# Side-chain swaps in a nanobody against a Streptomyces recombinase

The target is a resolvase/invertase-type recombinase catalytic domain-containing protein from an unclassified Streptomyces.

Target sequence, possibly one domain of the protein: MKPIYGYLRLLPGLDATTERRLIHQLADFAGAEGFTLTEVFVEQRWQHLTALTALTQRCQADGVNNIVVPSPEHLSTMPELCTLAQQDLQGAIGGVVWIAGNTTTQESPCSLTIPQDGGHP

Starting nanobody, numbered sequentially along the chain: EVQLQESGGGLVQAGGSLRLSCAASGRIPDDYFIGWFRQAPGKEREFVAEILRGGGLTYYADSVKGRFTISRDNAKNTVYLQMNSLKPEDTAVYYCAAYNREDDSYDYWGQGTQVTVSS

Backbone model:
């Protein structure tokens, strides 16, 4: 099975029960998709990128090309930047960033606000 | 049909160490967590630690972080809990349990082993 690392932020309002539930969600995703989940990096201060940076470096060092997050807000707390954050991380690890709460990787898990040239007055 | 048997409990002085073992009969899928819970007299059973069988991902209760280490030996179908720096508050019956992903719950339980930490 291919290796995968998990990433999550302790967003405002999360407690220990919620953190373990999110970790179980990541493990369920890994099992269903045929990945081996060995580590989950947790951003203790949700506004920071310390754990994400460590995760990226670990992926590069270990040759791990897959990351999973519970839902898009763990990639960016600004929804309009979520797809960019996902693309940047994918480029950094040379692989795929998965969203466990969205059961398919063929759909964009981060909503992209597409500029509309002709639709706005 | 997983059966779990704990061993390694006993009496130990505060500051001491014990190593608990959980031997499993039957096959445990790689996507199951194996965990330790404990129950002191008159209290509800509480989570201690868990390990993912396939990948070895671990998670600990805050009360035991830095003192307890969970590990596994898949070839022996066994999970271990190394308990260091034991405190009287750690006194409890310790249970091994297996999380069933399909039911999203800990469905399989051992009979427990007593750990007593004297001051």
């Amino acid at each position: 099975m291919k290796p995968i690392y998990g990433y999550l932020r302790l967003l405002p309002g999360l407690d220990a029960t919620t953190e373990r539930r999110l970790i179980h969600q990541l493990a369920d995703f890994a099992g269903a998709e045929g990945f081996t989940l060995t580590e989950v990096f947790v951003e203790q201060r949700w506004q920071h990128l310390t754990a994400l940076t460590a995760l990226t470096q670990r992926c590069q060092a270990d040759g791990v090309n897959n990351i999973v997050v519970p839902s898009p807000e763990h990639l960016s707390t600004m929804p309009e930047l979520c797809t960019l954050a996902q693309q940047d991380l994918q480029g950094a690890i040379g692989g795929v960033v998965w969203i466990a709460g969205n059961t398919t990787t063929q759909e964009s898990p981060c909503s992209l606000t597409i500029p509309q040239d002709g639709g706005h007055p | 049909e997983v059966q779990l048997q704990e061993s390694g409990g006993g009496l130990v002085q505060a500051g001491g160490s014990l190593r608990l073992s959980c031997a499993a009969s039957g096959r445990i899928p790689d996507d199951y967590f194996i965990g330790w819970f404990r129950q002191a007299p008159g209290k509800e059973r509480e989570f201690v630690a868990e390990i993912l069988r396939g990948g070895g991902l671990t998670y600990y209760a805050d009360s035991v972080k830095g003192r307890f280490t969970i590990s596994r030996d898949n070839a022996k179908n066994t999970v271990y809990l190394q308990m260091n720096s034991l405190k009287p508050e750690d006194t409890a019956v310790y249970y091994c349990a297996a999380y069933n992903r399909e039911d999203d719950s800990y469905d399989y339980w051992g009979q427990g082993t007593q750990v007593t930490v004297s001051s």

Every structure and every statement about binding here comes from computation, not from measurement.

## L57Y

With L57Y in the binder's CDR2, predicted binding is weaker. The original leucine lies against target residues L37, T38, E39 and V40, a stretch that is mostly strand. The variant cannot be placed confidently, so the tyrosine's contacts are unknown, but its long, rigid ring may fit this surface poorly. The starting design remains the reference, the best design so far.

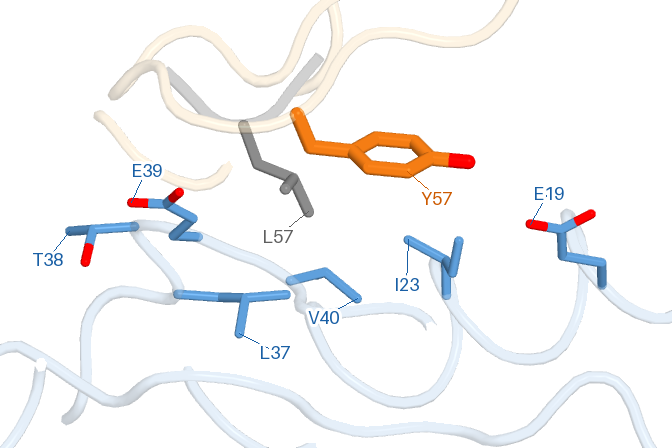
L57Y near the target's I23 and L37 to V40, with the old side chain gray, the new one orange and target residues blue. Throughout, dashed lines are the polar contacts of just the one model drawn; a bond that most other predictions lack is treated as absent in the text.

## L52V and D104E

Combining L52V in CDR2 with D104E in CDR3 gives what is expected to be a much weaker binder. In the reference, L52 rests on the target's helical A27, and D104 sits near the target's like-charged D28. Valine shortens the first side chain, while glutamate lengthens the second without removing its charge. Either could be responsible, and no reliable pose is available to separate them. Neither is kept.

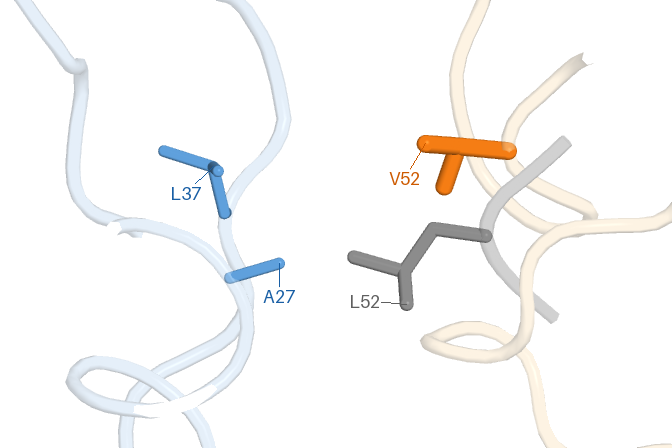
L52V with the target's A27 and L37.

## F33W and R101T

Predicted binding is much stronger with F33W in CDR1 and R101T in CDR3. The phenylalanine covers H24 and A27 on the target helix, and the larger tryptophan extends that coverage to I23. The arginine lies against the target's D28 and hydrogen-bonds to its backbone, whereas threonine hydrogen-bonds to D28 and also meets H24.

The binder's neighboring residues adjust: L52 eases off A27, Y99 leaves H24, and D104 no longer crowds D28, although E102 now does. Broader coverage of the helix and a compact polar contact are both plausible benefits, but their shares are unknown. This variant becomes the reference.

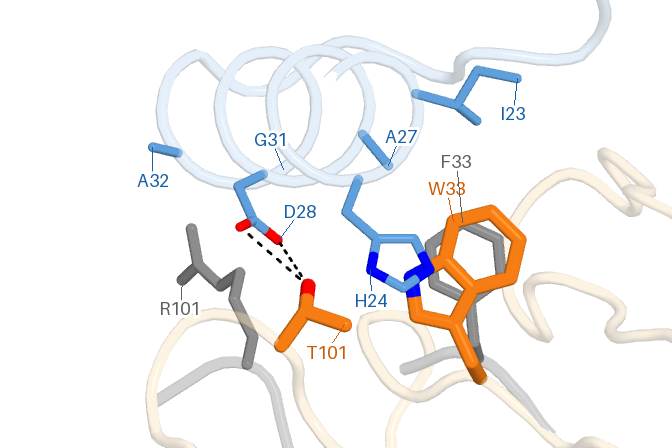
F33W and R101T with the target's I23, H24, A27 and D28.

## E102S

The CDR3 swap E102S makes predicted binding stronger. The glutamate presses against the target's D28, bringing two negative charges together. Serine keeps the contact without the charge, so the gain probably comes from relieving repulsion. S102 is carried forward.

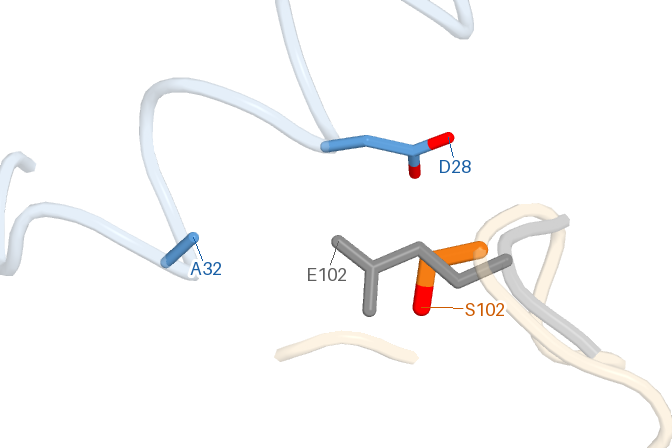
E102S with the target's D28 and A32.

## Y59A and Y99D

The variant carrying Y59A in CDR2 and Y99D in CDR3 is expected to be a much weaker binder. Y59 spans the target's helical E19, R20 and I23, while Y99 only grazes R20. Neither replacement holds a steady contact. The binder's W33 gains a hydrogen bond to H24, but T101 loses its packing there and S102 leaves D28. Removing the broad ring at 59 is a likely cost, though the swap at 99 may also matter. The reference stands.

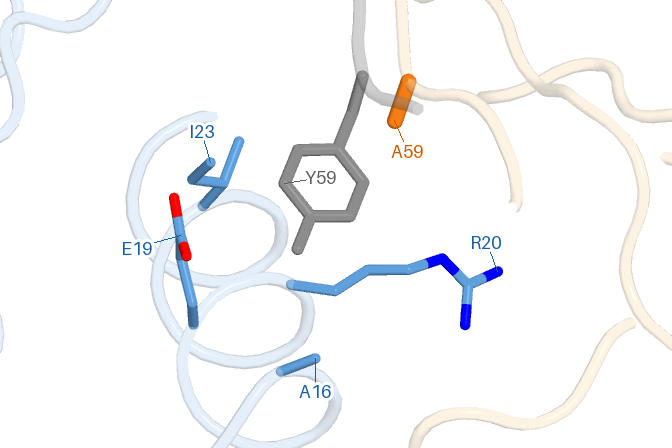
Y59A with the target's E19, R20 and I23.

## G55N and L57F

With G55N and L57F together in CDR2, predicted binding is much weaker. The glycine brushes the target's T36, L37 and T38, and asparagine brushes only the first two. Phenylalanine keeps all of the leucine's partners and adds the target's I23, so touching more residues does not ensure improvement. The contacts leave the loss unexplained, and both swaps are dropped.

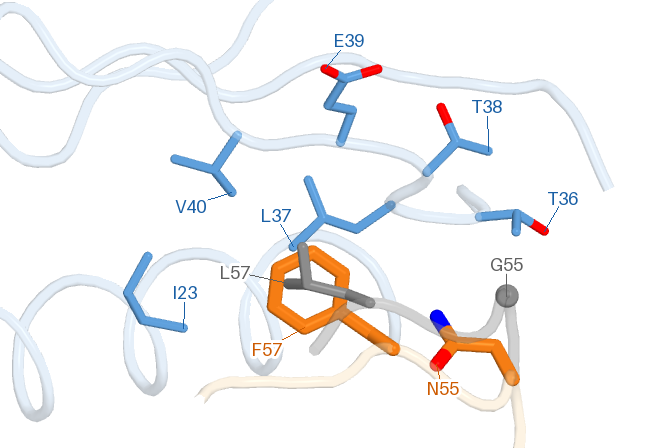
L57F and G55N with the target's I23 and T36 to V40.

## E50Y and G55N

Pairing E50Y with G55N, both in CDR2, is expected to give a much weaker binder. E50 forms a salt bridge with the target's R20, and both hydrogen-bonds to and lies against H24. Tyrosine cannot supply that negative charge and needs more room. The variant's placement is uncertain, however, and G55N also appears in the previous weaker variant, so the loss cannot be assigned to E50Y alone. Neither swap is retained.

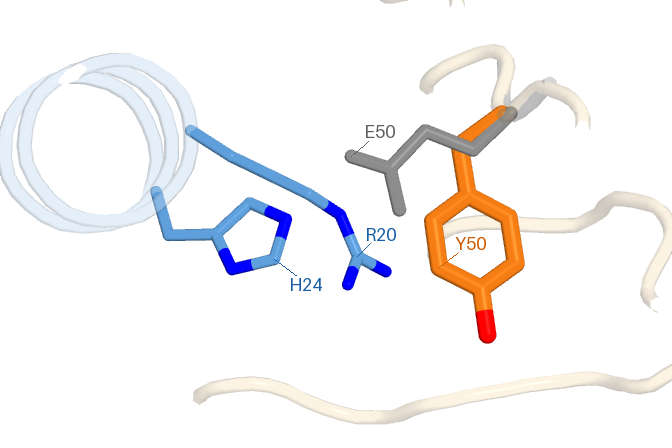
E50Y with the target's R20 and H24, the variant overlaid on the earlier design's pose.

## Y59H

Y59H leaves predicted binding about the same. Histidine lies across the target's E19, R20 and I23 just as tyrosine does, suggesting that a smaller, more polar ring is enough here. The reference keeps Y59.

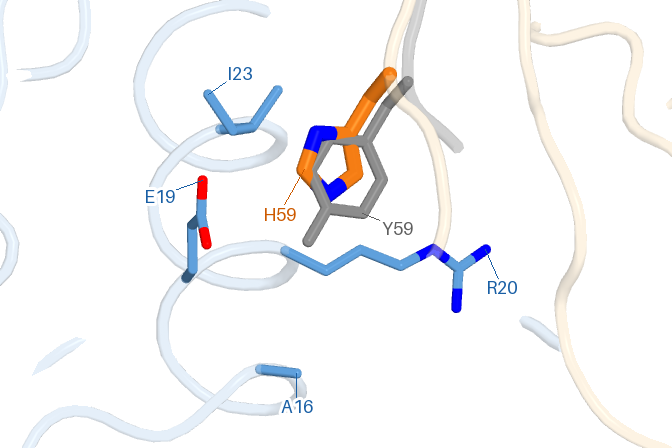
Y59H with the target's E19, R20 and I23.

## Y59K and Y99N

Predicted binding becomes much weaker when Y59K is combined with Y99N, and no dependable pose emerges. The swaps remove the ring spanning the target's E19, R20 and I23 and the ring grazing R20. Lysine might pair with E19, but it would also bring positive charge near R20 and offers no flat face. Its effect cannot be separated from the asparagine's, and the reference is unchanged.

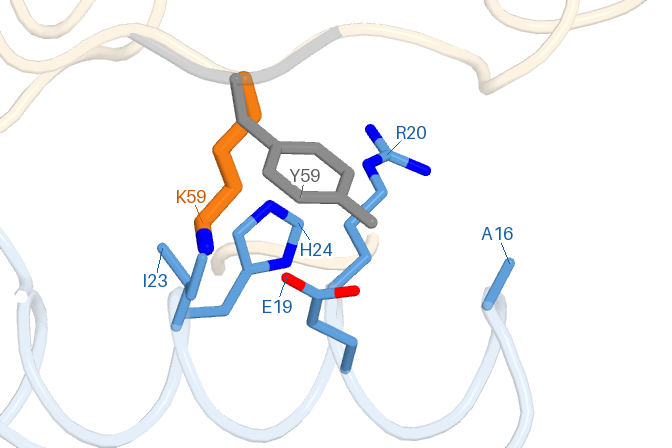
Y59K with the target's E19, R20 and I23, the variant superimposed on the earlier design's pose.

## Y59F

With Y59F, predicted binding is essentially unchanged. Phenylalanine covers the same target residues, E19, R20 and I23, and the backbone of the binder's T101 picks up a hydrogen bond to the target's H120 without evident benefit. Together with the histidine result, this suggests that the ring matters more than the hydroxyl. The swap is not adopted.

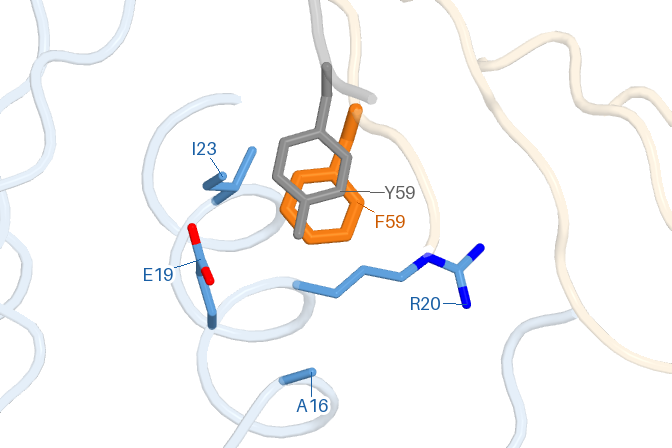
Y59F with the target's E19, R20 and I23.

## G55S

The G55S variant is expected to be a stronger binder. Where glycine only skims the target's T36 to T38, serine hydrogen-bonds to the backbone of L37. A short polar side chain seems well matched to this stretch of main chain, and the longer asparagine tried earlier makes no such bond. This variant becomes the reference.

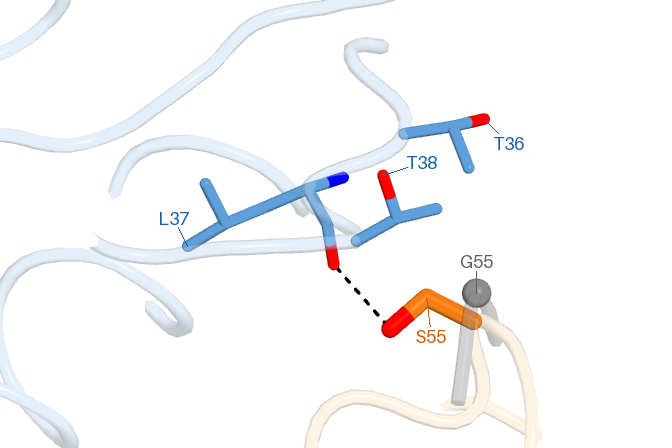
G55S with the target's T36, L37 and T38.

## L52S

L52S makes predicted binding much weaker. Leucine has only a light contact with the target's A27, and serine has no steady one. CDR3 also shifts: Y99 gives up the hydrogen bond it now makes to the target's R20 and moves against H24, Y106 bonds to R20 instead, and S102 leaves D28. The size of the loss suggests that leucine supports the surrounding binding surface beyond its own small contact. L52 stays.

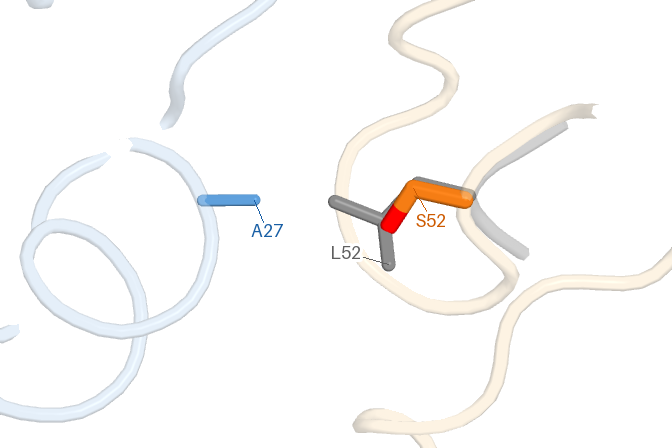
L52S with the target's A27.

## Y99L

Predicted binding is weaker with Y99L. The tyrosine hydrogen-bonds to the target's R20, which a leucine side chain cannot do, and the replacement merely brushes H24. Again the binder's Y106 bonds to R20 and S102 loses D28. The tyrosine may help hold CDR3 in a favorable arrangement, and it remains in the reference.

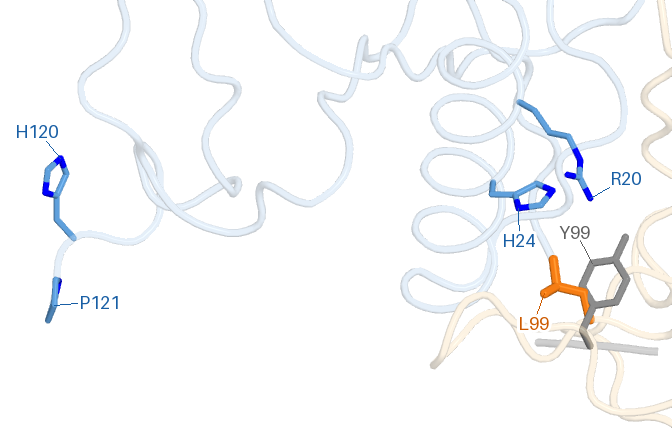
Y99L with the target's R20, H24, H120 and P121.

## D107S

The CDR3 swap D107S makes little difference to predicted binding. Neither aspartate nor serine contacts the target steadily, which is consistent with a position peripheral to recognition. The reference keeps D107.

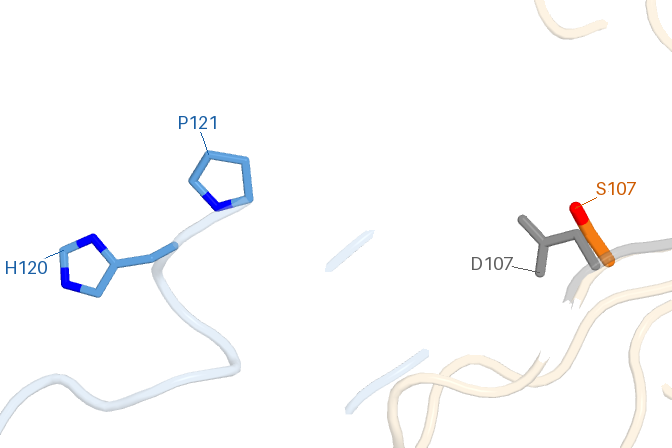
D107S with the target's H120 and P121.

## L52M

With L52M, predicted binding stays about level. Methionine touches the target's A27 as lightly as leucine does. Since serine and valine both appear in much weaker variants, the latter alongside another swap, this position seems to need a hydrophobic side chain of sufficient length. The leucine is retained.

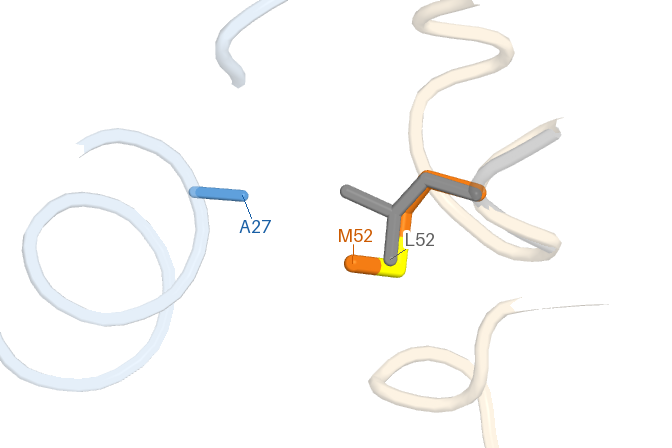
L52M with the target's A27.

## L57Y and A97F

L57Y combined with A97F in CDR3 is expected to yield a much weaker binder. Tyrosine keeps the target's T38, E39 and V40 but loses L37. The alanine has no steady target contact, and the bulky phenylalanine only just reaches R20. Once more the binder's Y99 moves from R20 to H24, Y106 bonds to R20, and S102 leaves D28. L57Y alone lowers predicted binding in the starting design, so it probably contributes, and A97F may add crowding. Both are discarded.

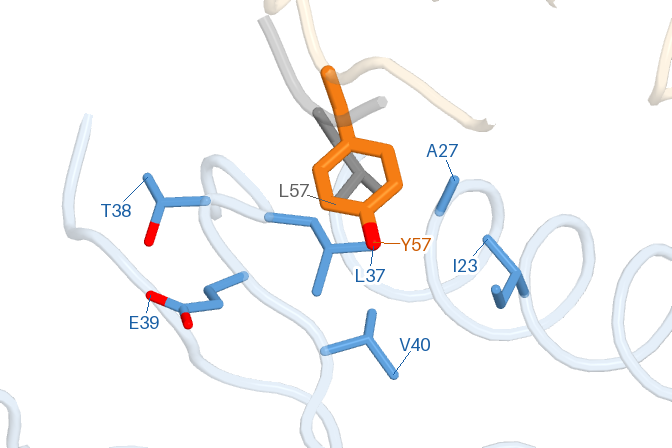
L57Y with the target's I23 and L37 to V40.

## Y59H and Y106D

Predicted binding is stronger with Y59H and the CDR3 swap Y106D. Histidine preserves the packing on the target's E19, R20 and I23, but lacks the hydrogen bond to E19 that tyrosine makes in this reference. Position 106 has no steady target contact before or after, so direct contacts do not explain the gain.

Y59H alone is neutral in an earlier reference, which points tentatively to Y106D. Aspartate might favor the positive R20 from a distance, or disfavor the CDR3 arrangement seen in several weaker variants, but Y106D is never tested alone. Both swaps are kept.

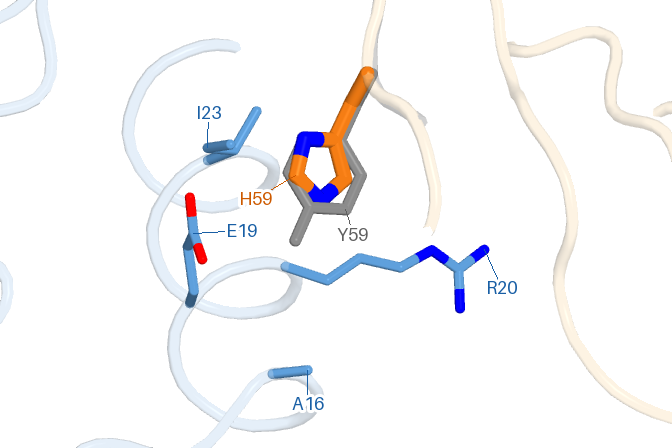
Y59H with the target's E19, R20 and I23.

## The resulting design

This last variant is the best overall, carrying F33W, G55S, Y59H, R101T, E102S and Y106D. Its interface is modelled with confidence, and it is expected to be a much stronger binder than the starting nanobody.

Final sequence: EVQLQESGGGLVQAGGSLRLSCAASGRIPDDYWIGWFRQAPGKEREFVAEILRGSGLTHYADSVKGRFTISRDNAKNTVYLQMNSLKPEDTAVYYCAAYNTSDDSDDYWGQGTQVTVSS

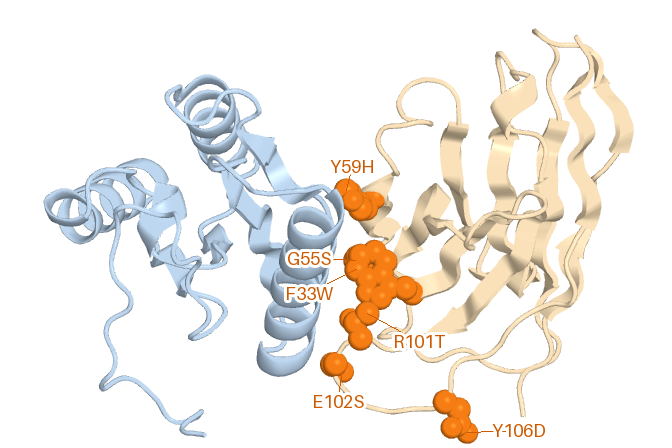
The whole final complex, with the target pale blue, the binder pale orange and side chains that differ from the start as orange spheres.

## What this target wants from a binder

The predictions favor a binder that covers the target helix from E19 to D28 and the neighboring stretch from L37 to V40. Along the helix, they favor rings: tryptophan at binder position 33 over H24 and A27, the framework's F47 against R20, and histidine, tyrosine or phenylalanine at 59. The binder's E50 supplies a salt bridge to R20 and a hydrogen bond to H24, and Y99 adds a hydrogen bond to R20.

Beside the target's D28, small, uncharged polar residues are favored, as with the binder's T101 and S102. The strand side suits leucine at 57 and a serine at 55 that can reach the target's backbone. Position 52 takes leucine or methionine despite its light contact, and aspartate at 106 is favored in combination with H59.

The predictions argue against negative charge next to D28, aromatic bulk at 57, a short side chain at 52 and loss of the tyrosine at 99. Replacing E50, removing the ring at 59, placing asparagine at 55 and enlarging A97 also look unfavorable, though that evidence comes only from paired swaps.